An aspartate lying among hydrophobic side chains marks this site on the target, a bacterial dihydrofolate reductase. The binder is a nanobody.

Target: MRIALIVARADNGVIGVDNQLPWHLPCDLKYFKQVTMGKPVVMGRKTFESIGRPLPGRTNVVVTRNPDWSAPGVRVVTSLEDGLKLARAQADLDGADEVMMIGGATLYREAMPFVDRMYVTQVHASPDGDAFFEAPDASQFAQTSVDHHPADEVSPAHSYETWDRRATH

Starting nanobody: QVQLQESGGGLVQPGGSLRLSCAASGSTFRNYIVGWYRQPPGKQREWVATITGRGITTYADSVKGRFAISRDNAKNTVYLQMNDLKPEDTAVYYCNAFNRFLESWGQGTQVTVSS

This is the structural model for those sequences.
């Protein structure tokens, strides 16, 4: 069972500003949906609140320090480790091959030691922002695929990257 | 999920003006990028204009200088002011709200530009 994260980041590391995307990239929504569909998703409370409802077709696991927080249609845990345990069990039931962490920045940082794979949408822009995701550490992860897309009338240039954790000896 | 309802469509003469509204339900509306799209009779849906949560606007070349998109986050509403309307602007106009996780479409409002 792989532990994966999925993130869109700008060339300067920005992933958001005021809980908003600083770019318009509709094809990344399609990519996000394609990668995550049928897999358990793990997120922080702020990320869930920015979505406003459970993502359909996926078990939604929300990590929050507040044991009294709840929302319809989500599974709530008070630690990342409990969230990953629950999500792995659910992935086995769903026949999925990985669990998906979908943000935000604090959750990504806390989860990094456990991550086997990163799905990175690299947005070729450098907007202002207040939330960040550092570039994958090349000593720990190898880029195993990249798919580049040029800018168009609507969207900036971007690349869909897959990074896999290097085997240890 | 954001639910969207368009209004303000109708019949107008060439050179006239209309203002479309896209009303949203949900406290997260300011976090969404909102776009207007249109589907002319017998054609595919096409992009018209976009406004980000921070108020940055972009327009298709066919409407630049004639249309203006704006938003009022306190009212959870996005507007499309359409000026100098032409027969080729005849279409069903849809609003779309998008973030990385979800997309929502309104049901559409008809705009007809005819003598």
């Amino acid at each position: 069972m792989r532990i994966a994260l999925i993130v869109a980041r700008a060339d300067n590391g920005v992933i958001g500003v005021d809980n908003q995307l600083p770019w318009h990239l509709p094809c990344d929504l399609k990519y996000f949906k394609q990668v995550t569909m049928g897999k358990p998703v793990v997120m922080g409370r702020k990320t869930f609140e920015s979505i406003g409802r459970p993502l359909p077709g996926r078990t939604n696991v929300v990590v929050t320090r507040n044991p009294d927080w709840s929302a319809p249609g989500v599974r709530v845990v008070t630690s990342l480790e409990d969230g990953l345990k629950l999500a792995r069990a659910q992935a086995d039931l769903d026949g999925a091959d990985e669990v998906m962490m979908i943000g935000g920045a604090t959750l990504y940082r806390e989860a990094m030691p456990f991550v086997d794979r990163m799905y990175v949408t690299q947005v070729h822009a450098s907007p202002d922002g207040d939330a960040f995701f550092e570039a994958p550490d090349a000593s720990q992860f190898a880029q195993t695929s990249v798919d580049h897309h040029p800018a168009d009338e609507v969207s900036p240039a971007h690349s869909y990257e897959t990074w896999d954790r290097r085997a240890t000896h | 999920q954001v639910q969207l309802q368009e209004s303000g469509g109708g019949l107008v003469q060439p050179g006239g003006s209309l203002r479309l509204s896209c009303a949203a339900s949900g406290s997260t509306f300011r976090n969404y990028i909102v776009g207007w799209y249109r589907q002319p009779p017998g054609k595919q849906r096409e992009w018209v204009a976009t406004i980000t949560g921070r108020g940055i606007t972009t327009y298709a070349d066919s409407v630049k200088g004639r249309f203006a998109i704006s938003r009022d986050n306190a009212k959870n509403t996005v507007y499309l002011q359409m000026n100098d309307l032409k027969p080729e602007d005849t279409a069903v106009y849809y609003c779309n709200a998008f973030n990385r996780f979800l997309e929502s479409w309104g049901q559409g409002t008809q705009v007809t530009v005819s003598s």

Numbering runs sequentially along each chain, without an antibody scheme. Every structure and effect here is a computed prediction, untested by experiment. Each variant is compared with the current lead, initially the starting nanobody.

What happens with R to I at position 30 (CDR1) and F to H at position 98 (CDR3)?

Result: Predicted affinity holds steady, and the lead stays. Binder position 30 loses its backbone hydrogen bond to target Q20. The smaller, polar H98 hydrogen-bonds to target H24 but gives up packing against L25, P26 and L29, so gains and losses may cancel.

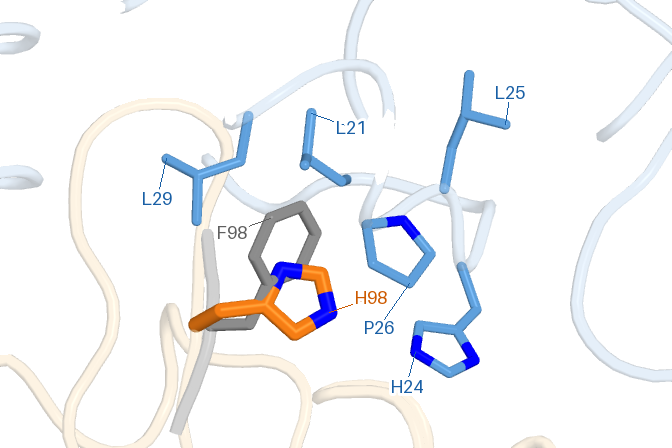
F to H at position 98 near target H24, L25, P26 and L29, with the old side chain gray, the new one orange and target residues blue. In every panel, a dashed line is a polar contact in that particular model; the text goes by what most predictions agree on, which may be fewer bonds.

How do T to I at position 50 and G to S at 53 (CDR2) fare alongside F to Y at 98 and R to Y at 100 (CDR3)?

Result: The variant comes out behind in the prediction. Binder Y98 and S53 add hydrogen bonds to target L25 and Q20, respectively. However, neutral Y100 cannot keep arginine's salt bridge to the target aspartate, D28, and binder R54 loses its backbone bond to Q20. Either loss could contribute.

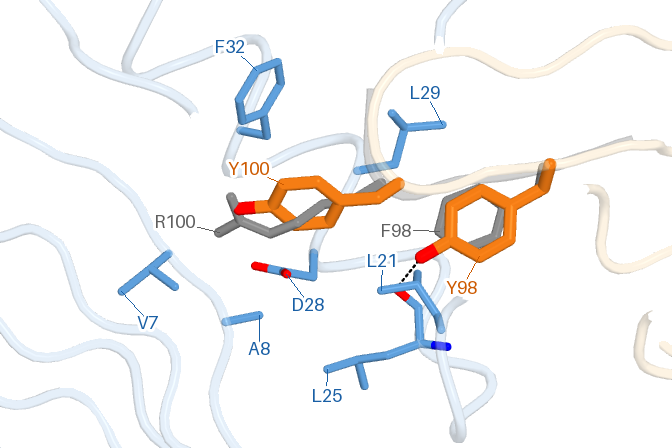
R to Y at position 100 and F to Y at 98, near target L21, L25, D28 and F32.

What does N to Y at position 31, in CDR1, do?

Result: Predicted affinity increases, making this the current lead. The asparagine only grazes the target, whereas tyrosine rests against target N19 and S50. Its broad ring probably fills space the shorter side chain leaves open.

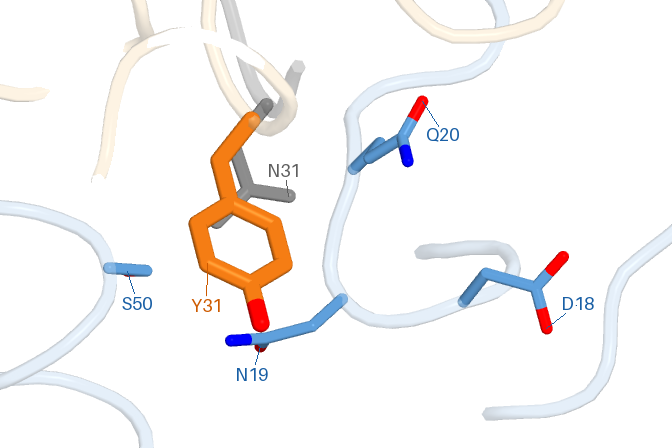
N to Y at position 31, near target D18, N19, Q20 and S50.

What about R to Q at position 30 with T to P at 50?

Result: The prediction is essentially unchanged, as is the lead. Binder Q30 keeps the backbone bond to target Q20. Binder P50 still touches target H24 but lacks the hydroxyl for threonine's hydrogen bond, which appears dispensable here.

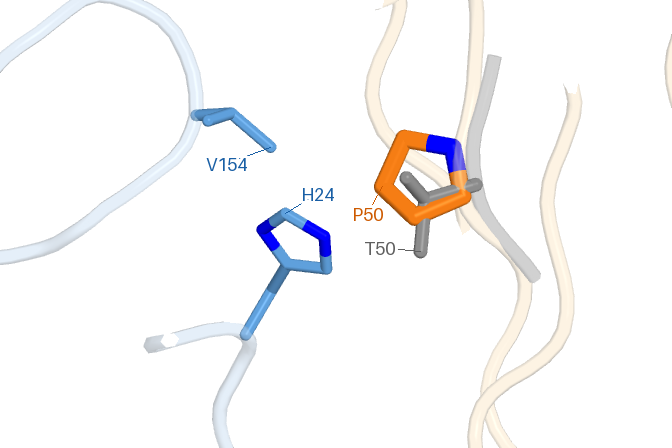
T to P at position 50, near target H24 and V154.

What follows from Y to T at position 31, Y to N at 32, R to K at 54 and R to S at 100?

Result: Predicted affinity decreases sharply. Binder T31 trades target N19 and S50 for Q20, and binder N32 has no stable contact. Binder K54 preserves a salt bridge to target D18, but S100 falls short of target V7, A8 and D28. Shrinking several contacting side chains together probably explains the drop.

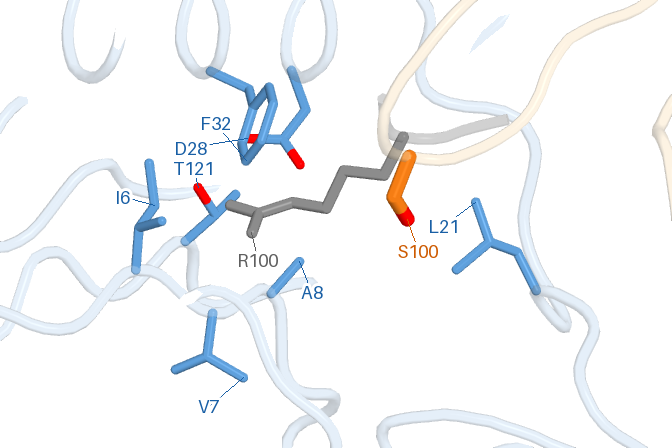
R to S at position 100, near target V7, A8, L21 and D28.

How does Y to I at position 31 fare with Y to R at 59, in CDR2?

Result: The pair is expected to hurt. Binder I31 touches target Q20 and S50 but misses N19. Position 59 has no lasting contact either way, so the lost ring at 31 is the likelier cause, though neither swap is isolated.

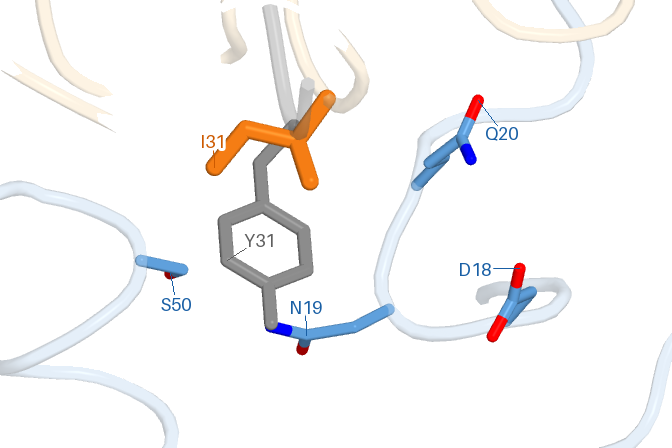
Y to I at position 31, near target N19, Q20 and S50.

What happens in CDR3 with R to K at position 100 and L to R at 102?

Result: This variant falls behind in the prediction. Binder K100 keeps the charge but loses target V7, A8 and D28, suggesting that arginine's reach and flat, branched tip matter. Binder R102 bonds to the backbone of target P54 but stops packing against target R53, and binder Y32 loses its hydrogen bond to target I51.

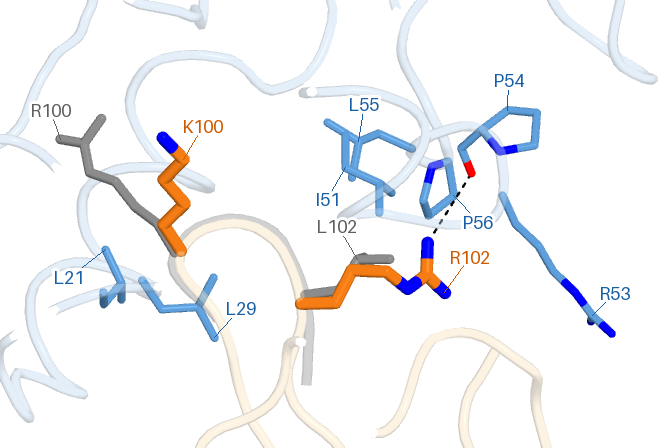
R to K at position 100 and L to R at 102, near target L21, I51, R53 and P54.

What is the effect of G to Q at position 53?

Result: Predicted affinity decreases. The glutamine presses against target Q20, which glycine only brushes, but neighboring binder R54 loses both its salt bridge to target D18 and its backbone bond to Q20. A side chain here probably displaces the loop.

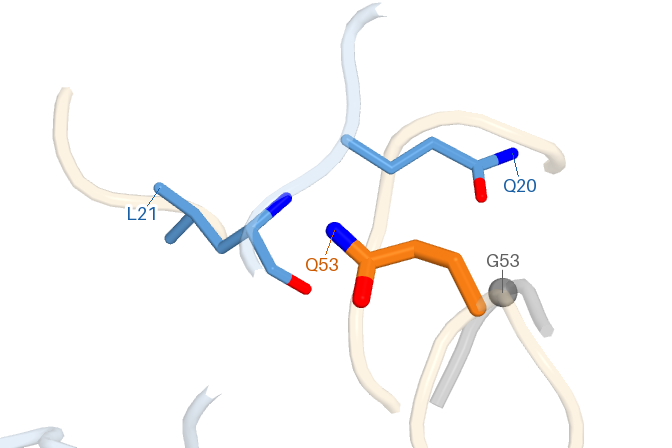
G to Q at position 53, near target Q20 and L21.

What about Y to F at position 32, in CDR1?

Result: The variant comes out level in the prediction, so the lead stays. Removing the hydroxyl ends the hydrogen bond to the backbone of target I51, leaving a lightly touching ring. That bond seems to contribute little.

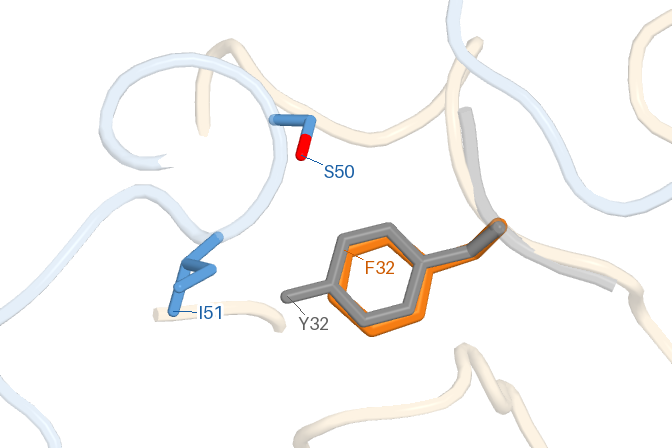
Y to F at position 32, near target S50 and I51.

How do R to G at position 30, I to P at 33, G to L at 53 and Y to L at 59 fare?

Result: Together they are expected to hurt badly. Binder P33 loses isoleucine's packing against target H24. Binder L53 contacts target Q20, but binder G30 and R54 lose their backbone bonds to it. Glycine and proline may also reshape CDR1, where Y31 slips off target N19.

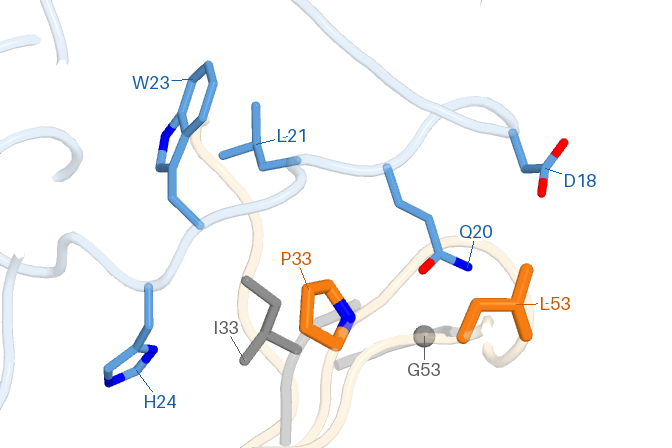
I to P at position 33 and G to L at 53, near target Q20, L21 and H24.

What comes of Y to N at position 31, T to V at 50, G to D at 53 and L to I at 102?

Result: The variant comes out far behind in the prediction. No reliable binding arrangement emerges, so contacts cannot explain it. It does remove the ring at 31 and the glycine at 53, both favored by earlier single swaps.

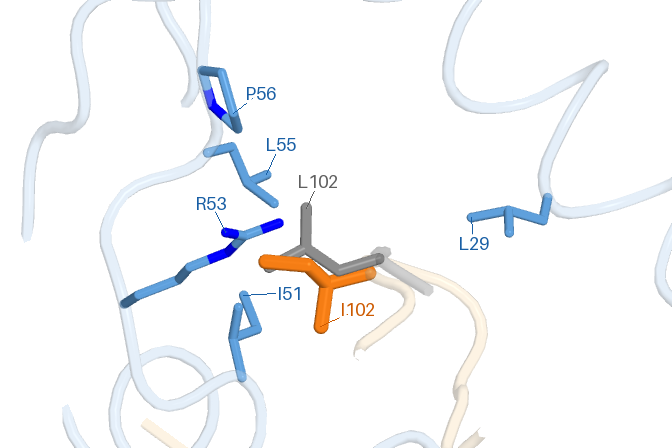
L to I at position 102, near target I51, R53 and L55.

What about Y to W at position 32, I to T at 33, G to N at 53 and N to L at 99, in CDR3?

Result: Predicted affinity decreases steeply. The nanobody's placement is again too uncertain to read contacts. Added bulk at 32, 53 and 99 might crowd the interface, but no one swap can be blamed.

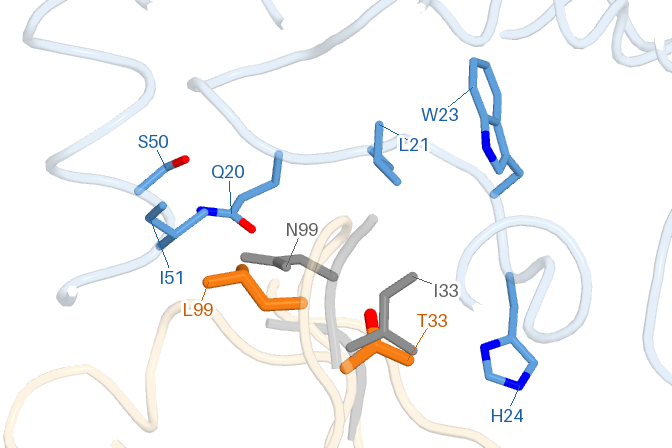
N to L at position 99 and I to T at 33, near target L21, H24, S50 and I51.

What happens with T to A at position 28 (CDR1), T to D at 50, T to K at 58 (CDR2) and E to D at 103 (CDR3)?

Result: The set is expected to help and becomes the current lead. Binder K58, unlike the shorter threonine, reaches the backbone of target E153 and V154 with hydrogen bonds. Binder D103 adds a salt bridge to target K33. Binder D50 keeps the bond to target H24, while A28 loosens contact with target G52. The new polar links plausibly explain the gain, though none is tested alone.

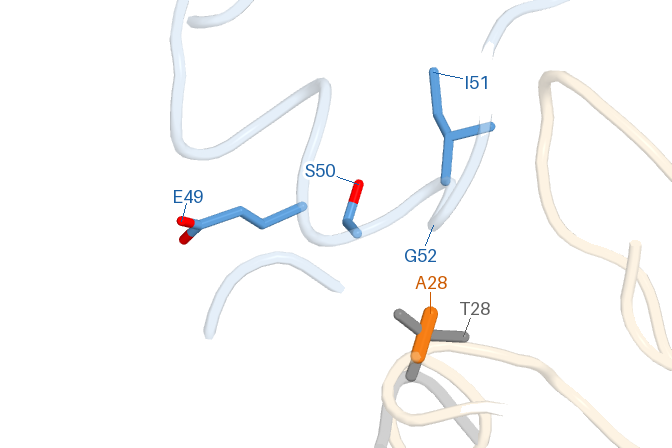
T to A at position 28, near target E49, S50, I51 and G52.

How does D to Y at position 50 fare with F to Y at 98?

Result: The pair comes out ahead in the prediction and takes over as the current lead. Binder Y50 lies against target H24 without the former hydrogen bond. Binder Y98 extends its packing from target H24 and P26 to L25 and L29, and bonds to the L25 backbone. Binder K58 loses its bond to target V154. Rings seem to suit this patch, and the earlier setback involving Y98 may stem from its companion swaps.

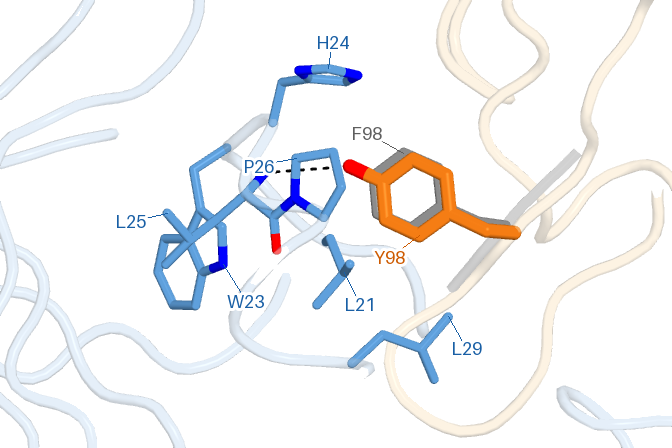
F to Y at position 98, near target H24, L25, P26 and L29.

What follows from A to Y at position 28, R to N at 30, G to S at 53 and D to S at 103?

Result: Predicted affinity decreases markedly. Binder Y28 gains packing against target E49 and G52, and binder N30 and S53 bond to target Q20. Yet uncharged S103 loses the salt bridge to target K33, binder R54 again loses its Q20 bond, and binder F101 leaves target L55. These losses apparently outweigh the gains.

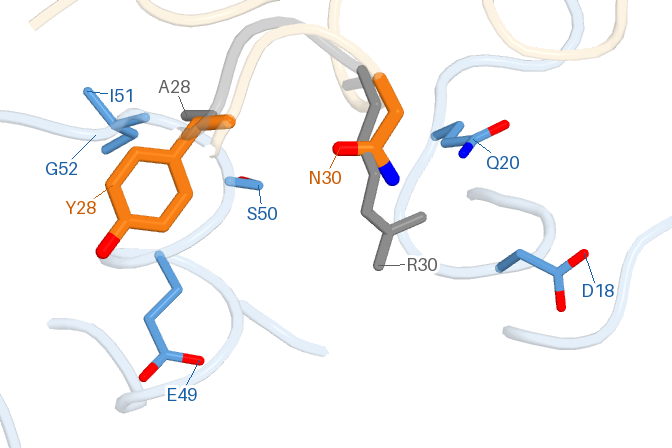
A to Y at position 28 and R to N at 30, near target Q20, E49 and G52.

The best design is therefore the lead carrying A28, Y31, Y50, K58, Y98 and D103, which comes out far ahead of the start in the prediction.

Final nanobody: QVQLQESGGGLVQPGGSLRLSCAASGSAFRYYIVGWYRQPPGKQREWVAYITGRGITKYADSVKGRFAISRDNAKNTVYLQMNDLKPEDTAVYYCNAYNRFLDSWGQGTQVTVSS

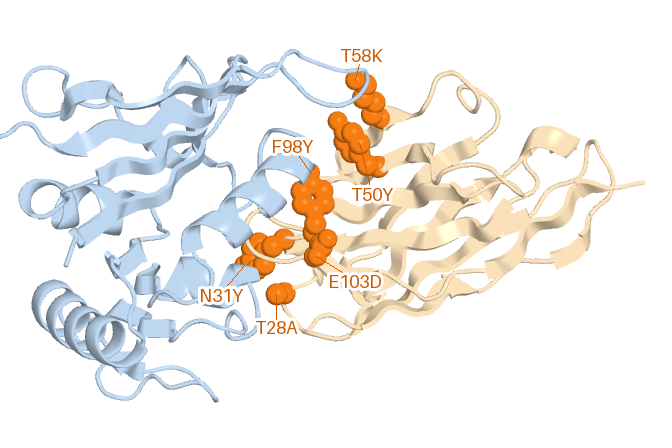
The final complex, with the target pale blue, the binder pale orange and side chains that differ from the start as orange spheres.

The predictions favor a CDR3 that pairs arginine at 100 with target D28 and surrounds it with nonpolar packing. Binder F101, never varied, meets target F32, T47, I51, L55 and I102, while binder L102 covers target I51, R53 and L55. Tyrosine at binder position 31, against target N19 and S50, is the only gain shown by a single swap.

Support from combined swaps extends to tyrosines at binder positions 50 and 98 around target H24, lysine at 58 toward the target E153 backbone, and aspartate at 103 facing target K33. Position 30 tolerates some variety, and 32 accepts either tyrosine or phenylalanine.

The predictions argue against replacing binder R100, shrinking Y31 or adding a side chain at G53. Every variant that does so comes out behind, and wherever contacts can be read, replacing that glycine costs binder R54 its backbone bond to target Q20.